# Reshaping a minibinder for a DUF58 domain-containing protein

The binder covers a patch of strands and neighboring loops on a DUF58 domain-containing protein from Actinomycetes. The strands offer mostly hydrophobic side chains, while the loops offer charges and exposed backbone.

Target sequence: MGLPERMTVRELIRLRVREEVDRHNARPGSRFHGLVRPDGAERQPNGYRLREPRRLDWERQAEIAERASAADGFFVLAGDRQAEELDEVVDLTTDPDLVFIRLVALAGG

The starting design, 79 residues long, meets this surface with two helices and adjoining loops.

Starting binder: LHLSPEQRAENFANAIRQIAKTKPAETVIFAIVAYFYNSLGYQNVDPDHKIEDLTDEDLAAHGFTRKELEELAEEVRAQ

Computed backbone of the complex, before any changes:
């Protein structure tokens, strides 16, 4: 799927989440390596552990990710700056380096 | 077009400097640590994970020398 020349942060998050979920659903196991925790999953250092192997709903995961972005769950970097708002438009024609940084720690102290 | 590791490092450093203008230093330092650990497969980083525990090769893969990364972290703490 080719990318449009401009996408909102919301659209970028949804695209990333859909790719993660599609990858998981191609070989459904008990481990999910994605941006945000699926319902009922346990946080682990390298991802999330489902109670049992199952497919995930990408639209549900995207909803969780959008809420997490608004609530301090991760930063979205586009090129040399943070994209701060879900409705902010990112110009993809400049080929920016897109980085998602997860901010929620596994365990505090 | 692929950016060189050095160009990606400069972009990251600039984004970090932007974030540091409005976020607590602790949050920004954690974001730096998470950036590197995420690339190693640790997406749920423990707050005790440290830059000191990353190898120079891990840093170089992202275009940083250890000195450059330490200077960025110190800049963040000094604001």
């Amino acid at each position: 799927m080719g990318l449009p020349e401009r996408m909102t942060v919301r659209e970028l998050i949804r695209l990333r989440v859909r790719e993660e979920v599609d990858r998981h659903n191609a070989r459904p196991g008990s481990r999910f390596h994605g941006l945000v925790r699926p319902d009922g999953a346990e946080r682990q250092p390298n991802g999330y552990r489902l109670r049992e192997p199952r497919r995930l709903d990408w639209e549900r995961q995207a909803e969780i990710a959008e809420r997490a972005s608004a609530a301090d769950g991760f930063f979205v970097l586009a090129g040399d700056r943070q994209a701060e708002e879900l409705d902010e438009v990112v110009d993809l024609t400049t080929d920016p380096d897109l980085v998602f940084i997860r901010l929620v720690a596994l365990a505090g102290g | 077009l692929h950016l060189s590791p050095e160009q990606r490092a400069e972009n990251f450093a600039n984004a970090i400097r932007q974030i540091a203008k409005t976020k607590p230093a602790e949050t920004v330092i954690f974001a730096i640590v998470a950036y590197f650990y995420n690339s190693l497969g640790y997406q749920n980083v423990d707050p005790d994970h440290k830059i000191e525990d990353l190898t120079d090769e891990d840093l170089a893969a992202h275009g940083f020398t250890r000195k450059e990364l330490e200077e960025l972290a110190e800049e963040v703490r000094a604001q």

Every structure and binding change here is a computational prediction, not an observation. Mutations are always in the binder, and each step starts from the running best.

## N11→S + T27→I + N44→Q

Binder N11 rests on target G79 and D80, T27 grazes target F75, and N44 hydrogen-bonds to target Q44, P45, G47 and Y48. Is this trio likely to harm binding?

Yes, likely harmful. The serine keeps its neighbors and the isoleucine reaches target L106, but the glutamine loses the bonds to the target backbone, perhaps because it is too long.

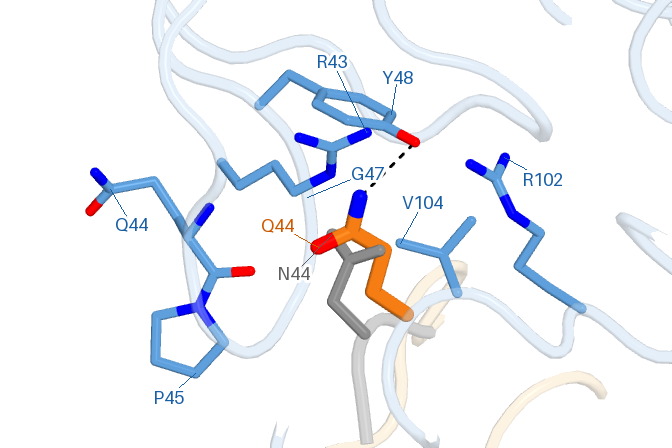
N44→Q beside target P45, G47 and Y48, with the old side chain gray, the new one orange and target residues blue. Dashes in these pictures mark polar contacts in a single prediction; the text follows the consensus of the predictions, so the two can differ.

## I19→Y + Q43→E

Binder I19 lies against target F75 and Q82, while Q43 bonds to the backbone of target G34 and P45. Is this variant worse than the running best?

No, it is predicted to be better, and both mutations carry forward. The tyrosine keeps the same partners. The glutamate hydrogen-bonds to target H33, G47 and R102, which may anchor the binder's loop, though neither mutation is tested alone.

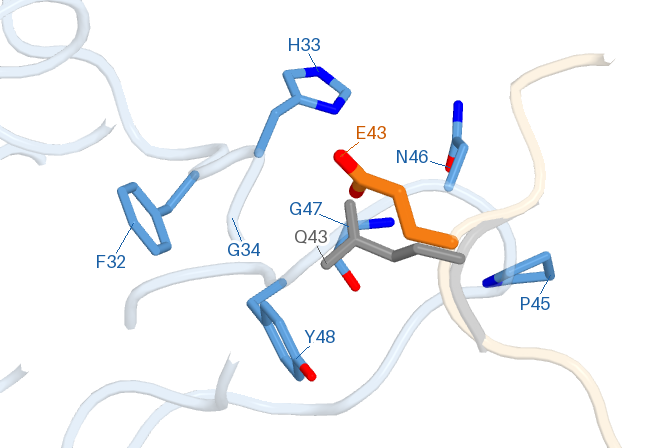
Q43→E among target H33, G34, P45 and G47.

## Y19→I + A31→V + N38→Q

Binder Y19 touches target F75 and Q82. On the second helix, A31 meets target F75, and N38 skims target F100 and I101. Do these mutations make the binder less effective?

No, more effective in the model, and all three stay. Isoleucine returns to its old partners, valine adds target I101 and L103, and glutamine bonds to the backbone of target F100 and R102. Both longer side chains plausibly close gaps over the strands.

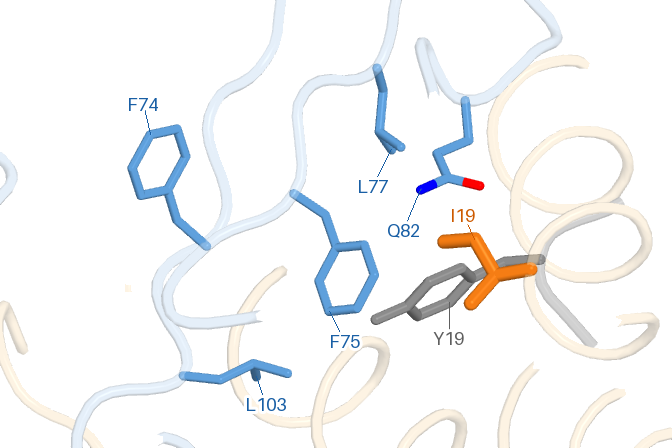
Y19→I near target F75, L77 and Q82.

## K23→Y + F30→H

Binder K23 touches target F75 and forms a salt bridge with target D72, while F30 leans on target L106. Any binding benefit from replacing them?

None; the pair is a predicted liability. The histidine shifts to target L103, and the tyrosine trades the salt bridge for a hydrogen bond. The lost charge pairing may be the cost.

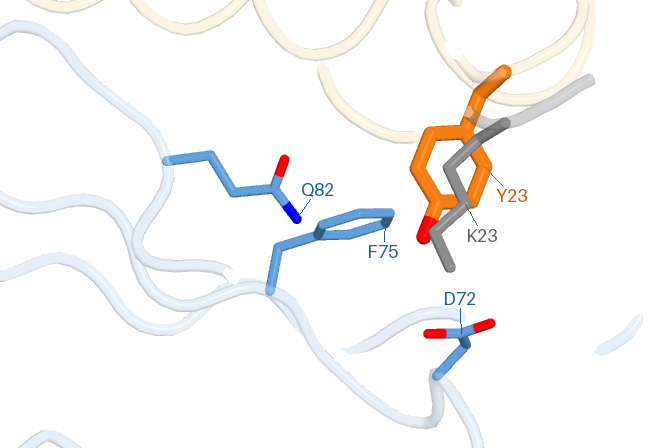
K23→Y beside target D72 and F75.

## Q18→Y + I19→H + F30→Y

Binder Q18 hydrogen-bonds to target Q82 and E84, I19 covers target F75 and Q82, and F30 meets target L106. Does this set improve binding?

No, predicted binding is far worse. The model finds no reliable placement for the binder, so contacts cannot identify a culprit.

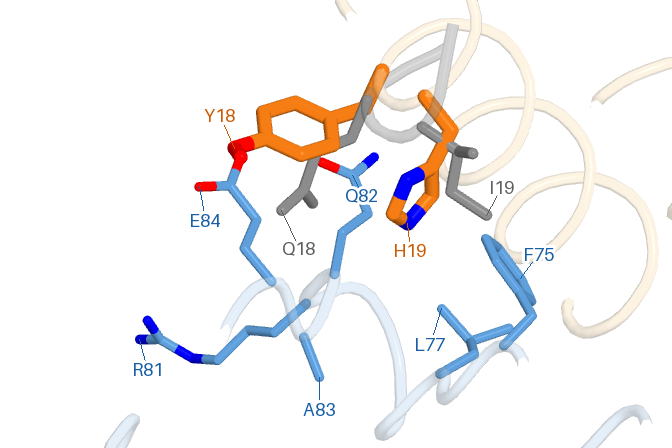
Q18→Y + I19→H near target F75, Q82 and E84.

## L1→W + F30→L

Binder L1 brushes target D95, and F30 rests on target L106. Where does this variant land relative to the running best?

On par in the prediction, so the running best stands. The tryptophan finds no lasting partner and the leucine only grazes target L103, suggesting that the phenyl ring is dispensable.

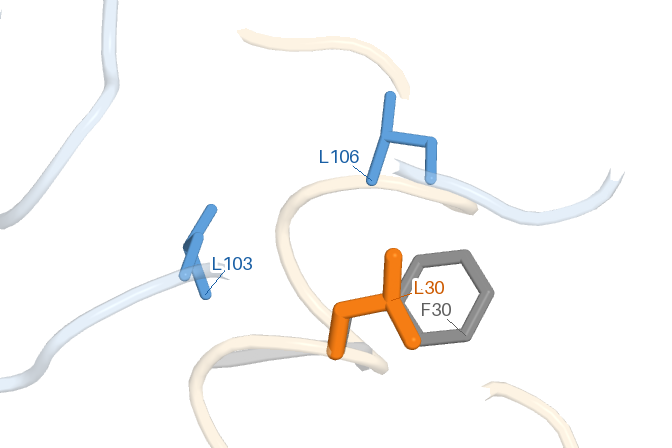
F30→L near target L103 and L106.

## Y35→M + E43→S

Binder Y35 lies across target V99 and I101, while E43 engages target H33, N46 and R102. Are these mutations likely to hurt?

Yes, likely very harmful. The methionine scarcely reaches target V99, and the serine bonds only to the backbone of target G47. Two anchors seem to weaken at once.

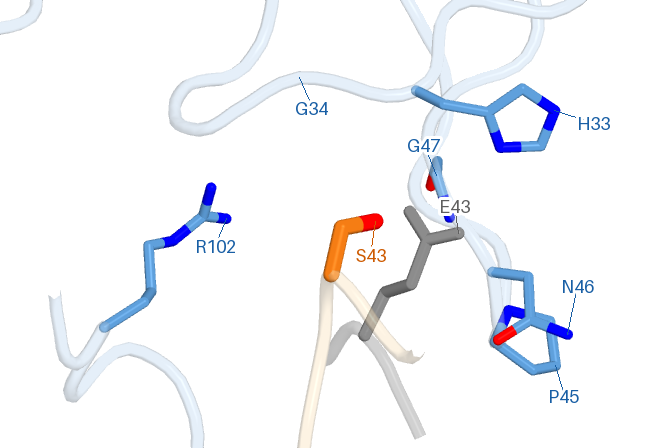
E43→S among target H33, G47 and R102.

## Q18→W + T27→W + Y42→Q

Binder Q18 bonds to target Q82 and E84, T27 touches target F75, and Y42 skims target R102. Does this variant bind worse than the running best?

Yes, far worse by prediction. Binder W27 spreads across target D72, F75, L103 and L106, but W18 lacks the bond to target Q82, and binder Q38 loses its bond to target F100. Added bulk may not compensate for lost backbone bonds.

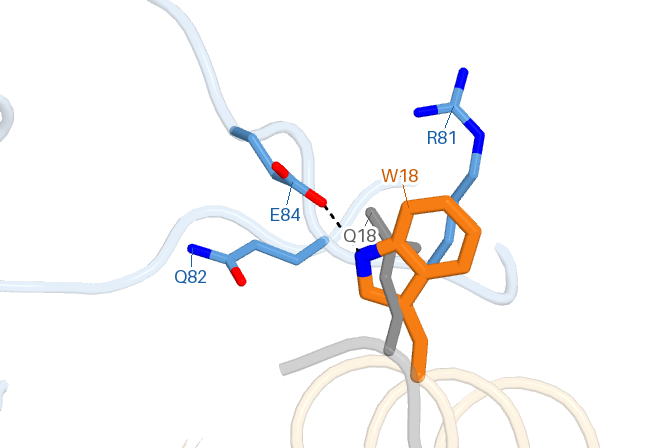
Q18→W beside target R81, Q82 and E84.

## A15→L + Y35→H + N44→S

Binder A15 nestles against target L77 and R81, its backbone bonded to target D80. Binder Y35 covers target V99 and I101, and N44 grips the loop around target P45. Do the replacements leave the binder less effective?

Yes, much less effective in the model, with no dependable bound structure. Leucine may crowd the close approach at position 15, but any of the three could contribute.

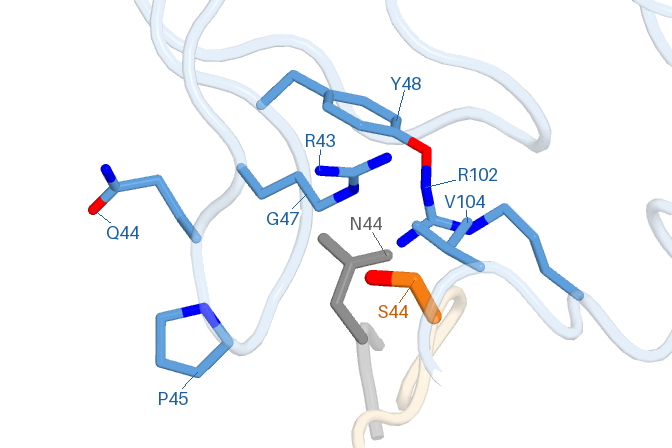
N44→S near target Q44, P45 and G47.

## F30→I + Y35→R + E43→G

Binder F30 touches target L106, Y35 sits on target V99 and I101, and E43 bonds to target H33 and R102. Is there any benefit here?

None; it is a large predicted liability. The binder shifts, with isoleucine still on target L106. Arginine pairs with target D97 but leaves I101, and glycine holds target H33 through backbone alone. The new salt bridge apparently cannot offset the losses.

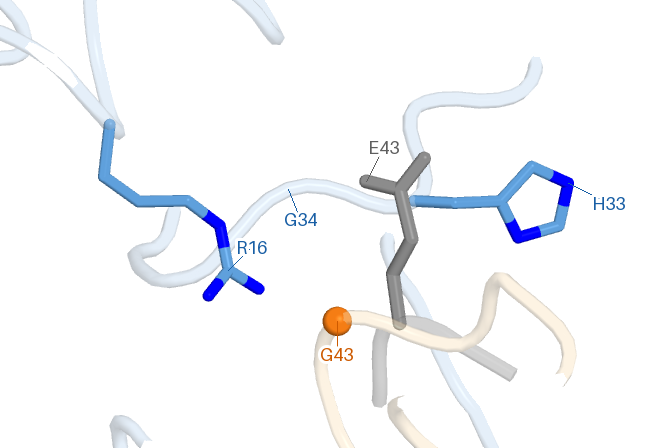
E43→G near target R16, H33 and G34, with the old binder overlaid on the new pose.

## F30→Q

Binder F30, on the second helix, leans on target L106. Does glutamine here make binding better?

Yes, predicted binding goes up, and the mutation is kept. The glutamine only brushes target L103, while binder L1 settles against target D95. These contacts do not readily explain the gain; a polar side chain may simply suit the interface edge.

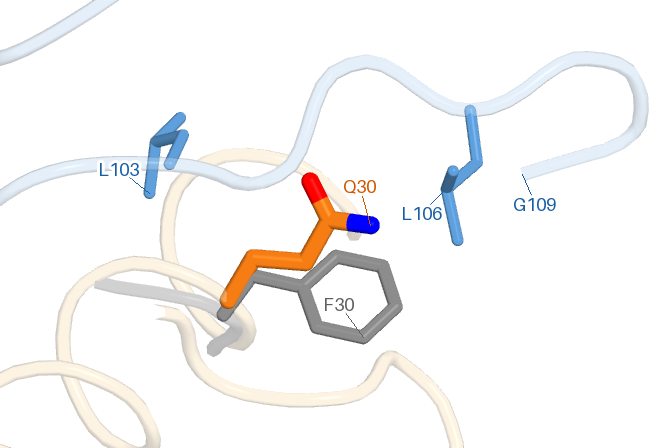
F30→Q near target L103, L106 and G109.

## A15→W + A34→V + E43→D

Binder A15 fits against target L77 and R81, A34 skims target I101 through L103, and E43 bonds to target H33 and R102. Where does this variant land?

Far below the running best, the model predicts, and without a trustworthy placement. Tryptophan could be too large, or aspartate too short.

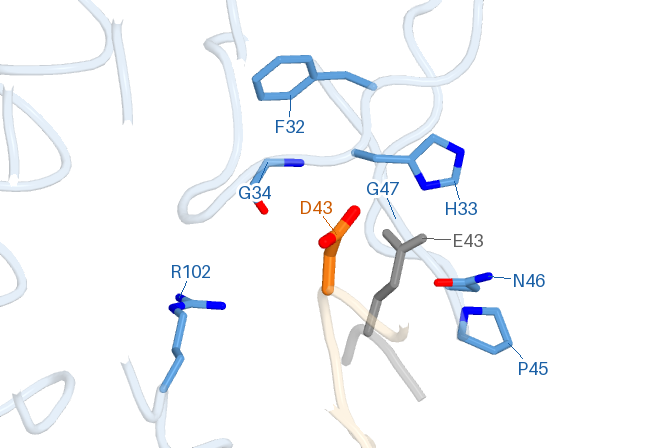
E43→D among target H33, N46 and R102.

## A15→F + V31→F

Binder A15 abuts target L77 and R81, while V31 sits among target F75, I101 and L103. Are two phenylalanines likely to harm binding?

Yes, likely severely. No convincing complex emerges, perhaps because one or both sites lack room for a ring.

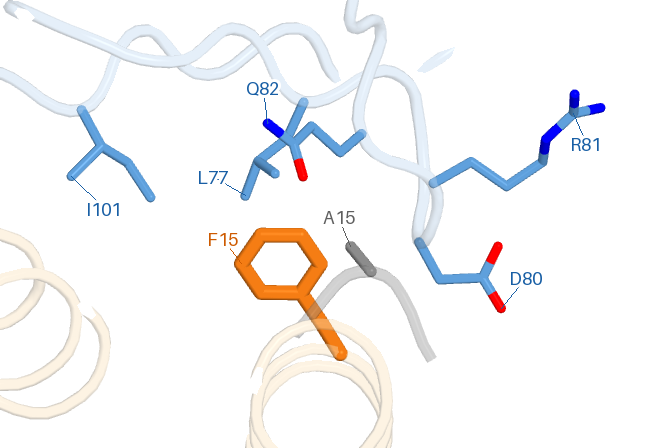
A15→F beside target L77, D80 and R81.

## A20→S + N44→H

Binder A20 has no stable target contact, while N44 bonds to the backbone of target Q44, P45 and G47. Is this variant worse than the running best?

No, their predicted binding is comparable, and neither mutation is kept. The serine stays unengaged. The histidine retains bonds to target Q44 and P45 and adds one to target Y48, seemingly a fair exchange.

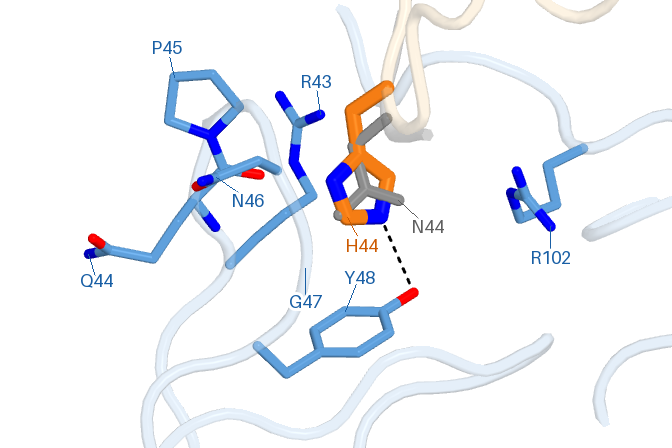
N44→H beside target Q44, P45 and Y48.

## I19→E + V31→F

Binder I19 and V31 both press on target F75, from different helices. Does changing them make the binder less effective?

Yes, far less effective by prediction, and its placement becomes uncertain. A charge beside the target's aromatic ring, crowding from phenylalanine, or both could be responsible.

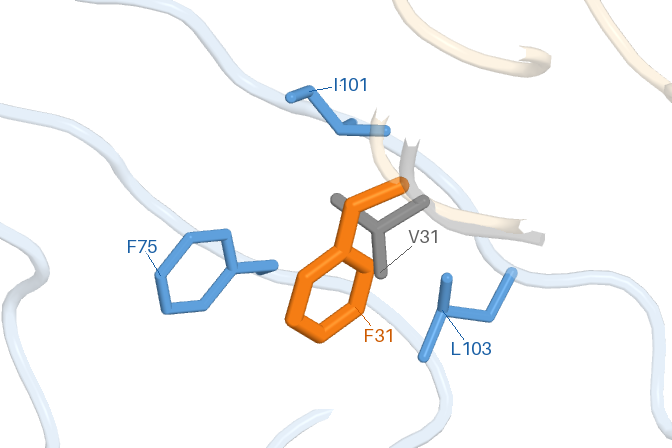
V31→F among target F75, I101 and L103.

## A15→S + E43→S

Binder A15 touches target L77 and R81, and E43 holds target H33. Any gain from two serines?

None; they are a major predicted liability. Binder S15 bonds to the backbone of target D80 and R81, but S43 loses target H33. That loss may matter, as may burying a hydroxyl at position 15.

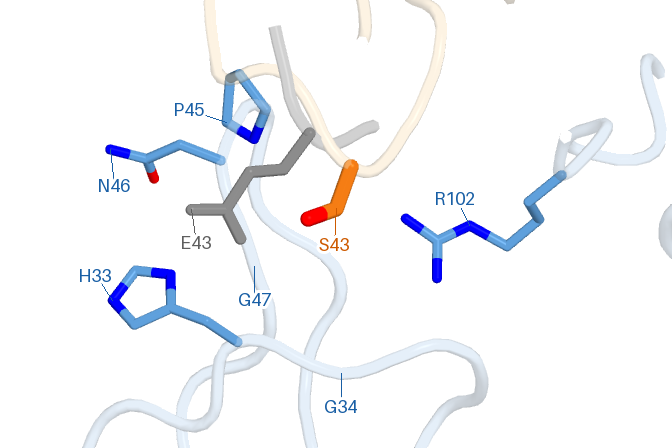
E43→S near target H33, P45 and N46.

## Y42→Q + N44→G

Binder Y42 grazes target R102, and N44 bonds to target Q44, P45 and G47. Does this pair strengthen binding?

No, it is predicted to bind worse. The glutamine has no lasting partner and the glycine gives up the loop bonds, probably outweighing a new salt bridge between binder E43 and target R102.

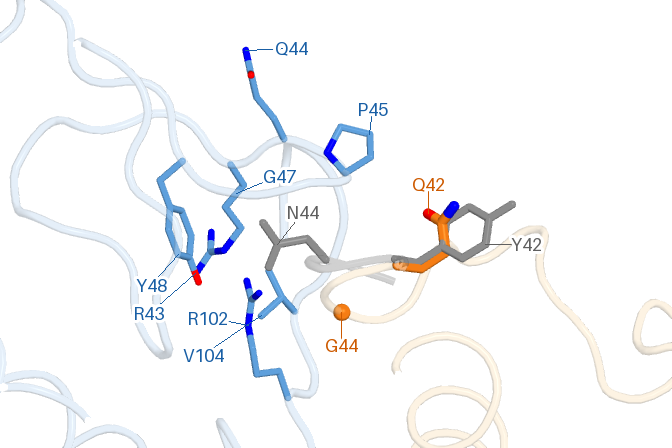
Y42→Q + N44→G near target P45, R102 and V104.

## K21→E + N44→H + P47→E

Binder K21 has no regular target partner, N44 holds the loop around target P45, and P47 touches target L106. Where does this variant fall against the running best?

On par in the model, so it is not adopted. Neither glutamate engages steadily, while the histidine bonds to target Q44 and Y48, again appearing to stand in for asparagine.

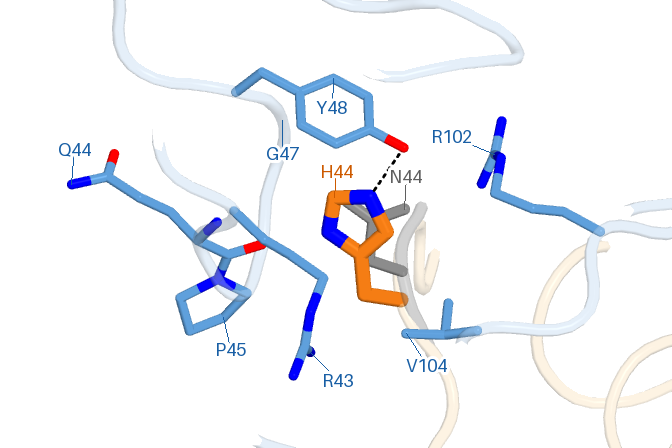
N44→H among target Q44, Y48 and V104.

## The design with F30→Q + A31→V + N38→Q + Q43→E

The overall best carries these four mutations and is predicted to bind far better than the start.

Final binder: LHLSPEQRAENFANAIRQIAKTKPAETVIQVIVAYFYQSLGYENVDPDHKIEDLTDEDLAAHGFTRKELEELAEEVRAQ

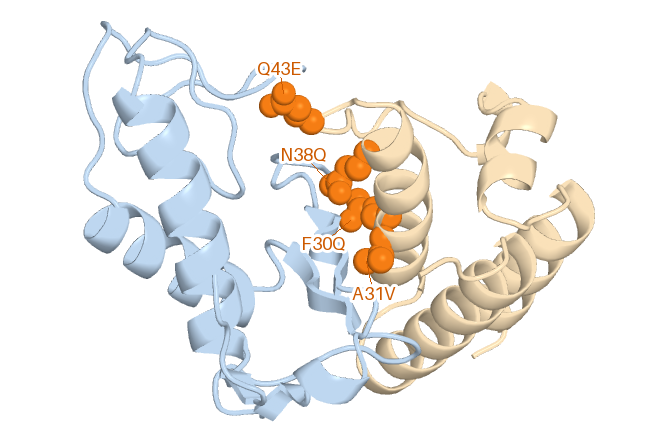
The final complex, with the target pale blue, the binder pale orange and side chains that differ from the start as orange spheres.

## What this target wants

The predictions favor hydrophobic side chains sized to the target's strands: binder F12 and a small A15 on target L77, I19 and V31 around target F75, and Y35 across target V99 and I101. Tyrosine also appears acceptable at position 19.

Around that core, they favor polar groups with the reach to find a partner. Binder Q18 bonds to target Q82 and E84, K23 pairs with target D72, Q38 meets the backbone of target F100 and R102, and E43 holds target H33. Asparagine or histidine suits binder position 44, and glutamine beats phenylalanine at position 30, the only mutation tested alone.

They disfavor enlarging binder A15, putting rings at positions 18 or 31, replacing Y35 or E43, and giving up the K23 salt bridge or position 44's bonds to the target backbone. Each of these cautions is inferred from mutations made in combination.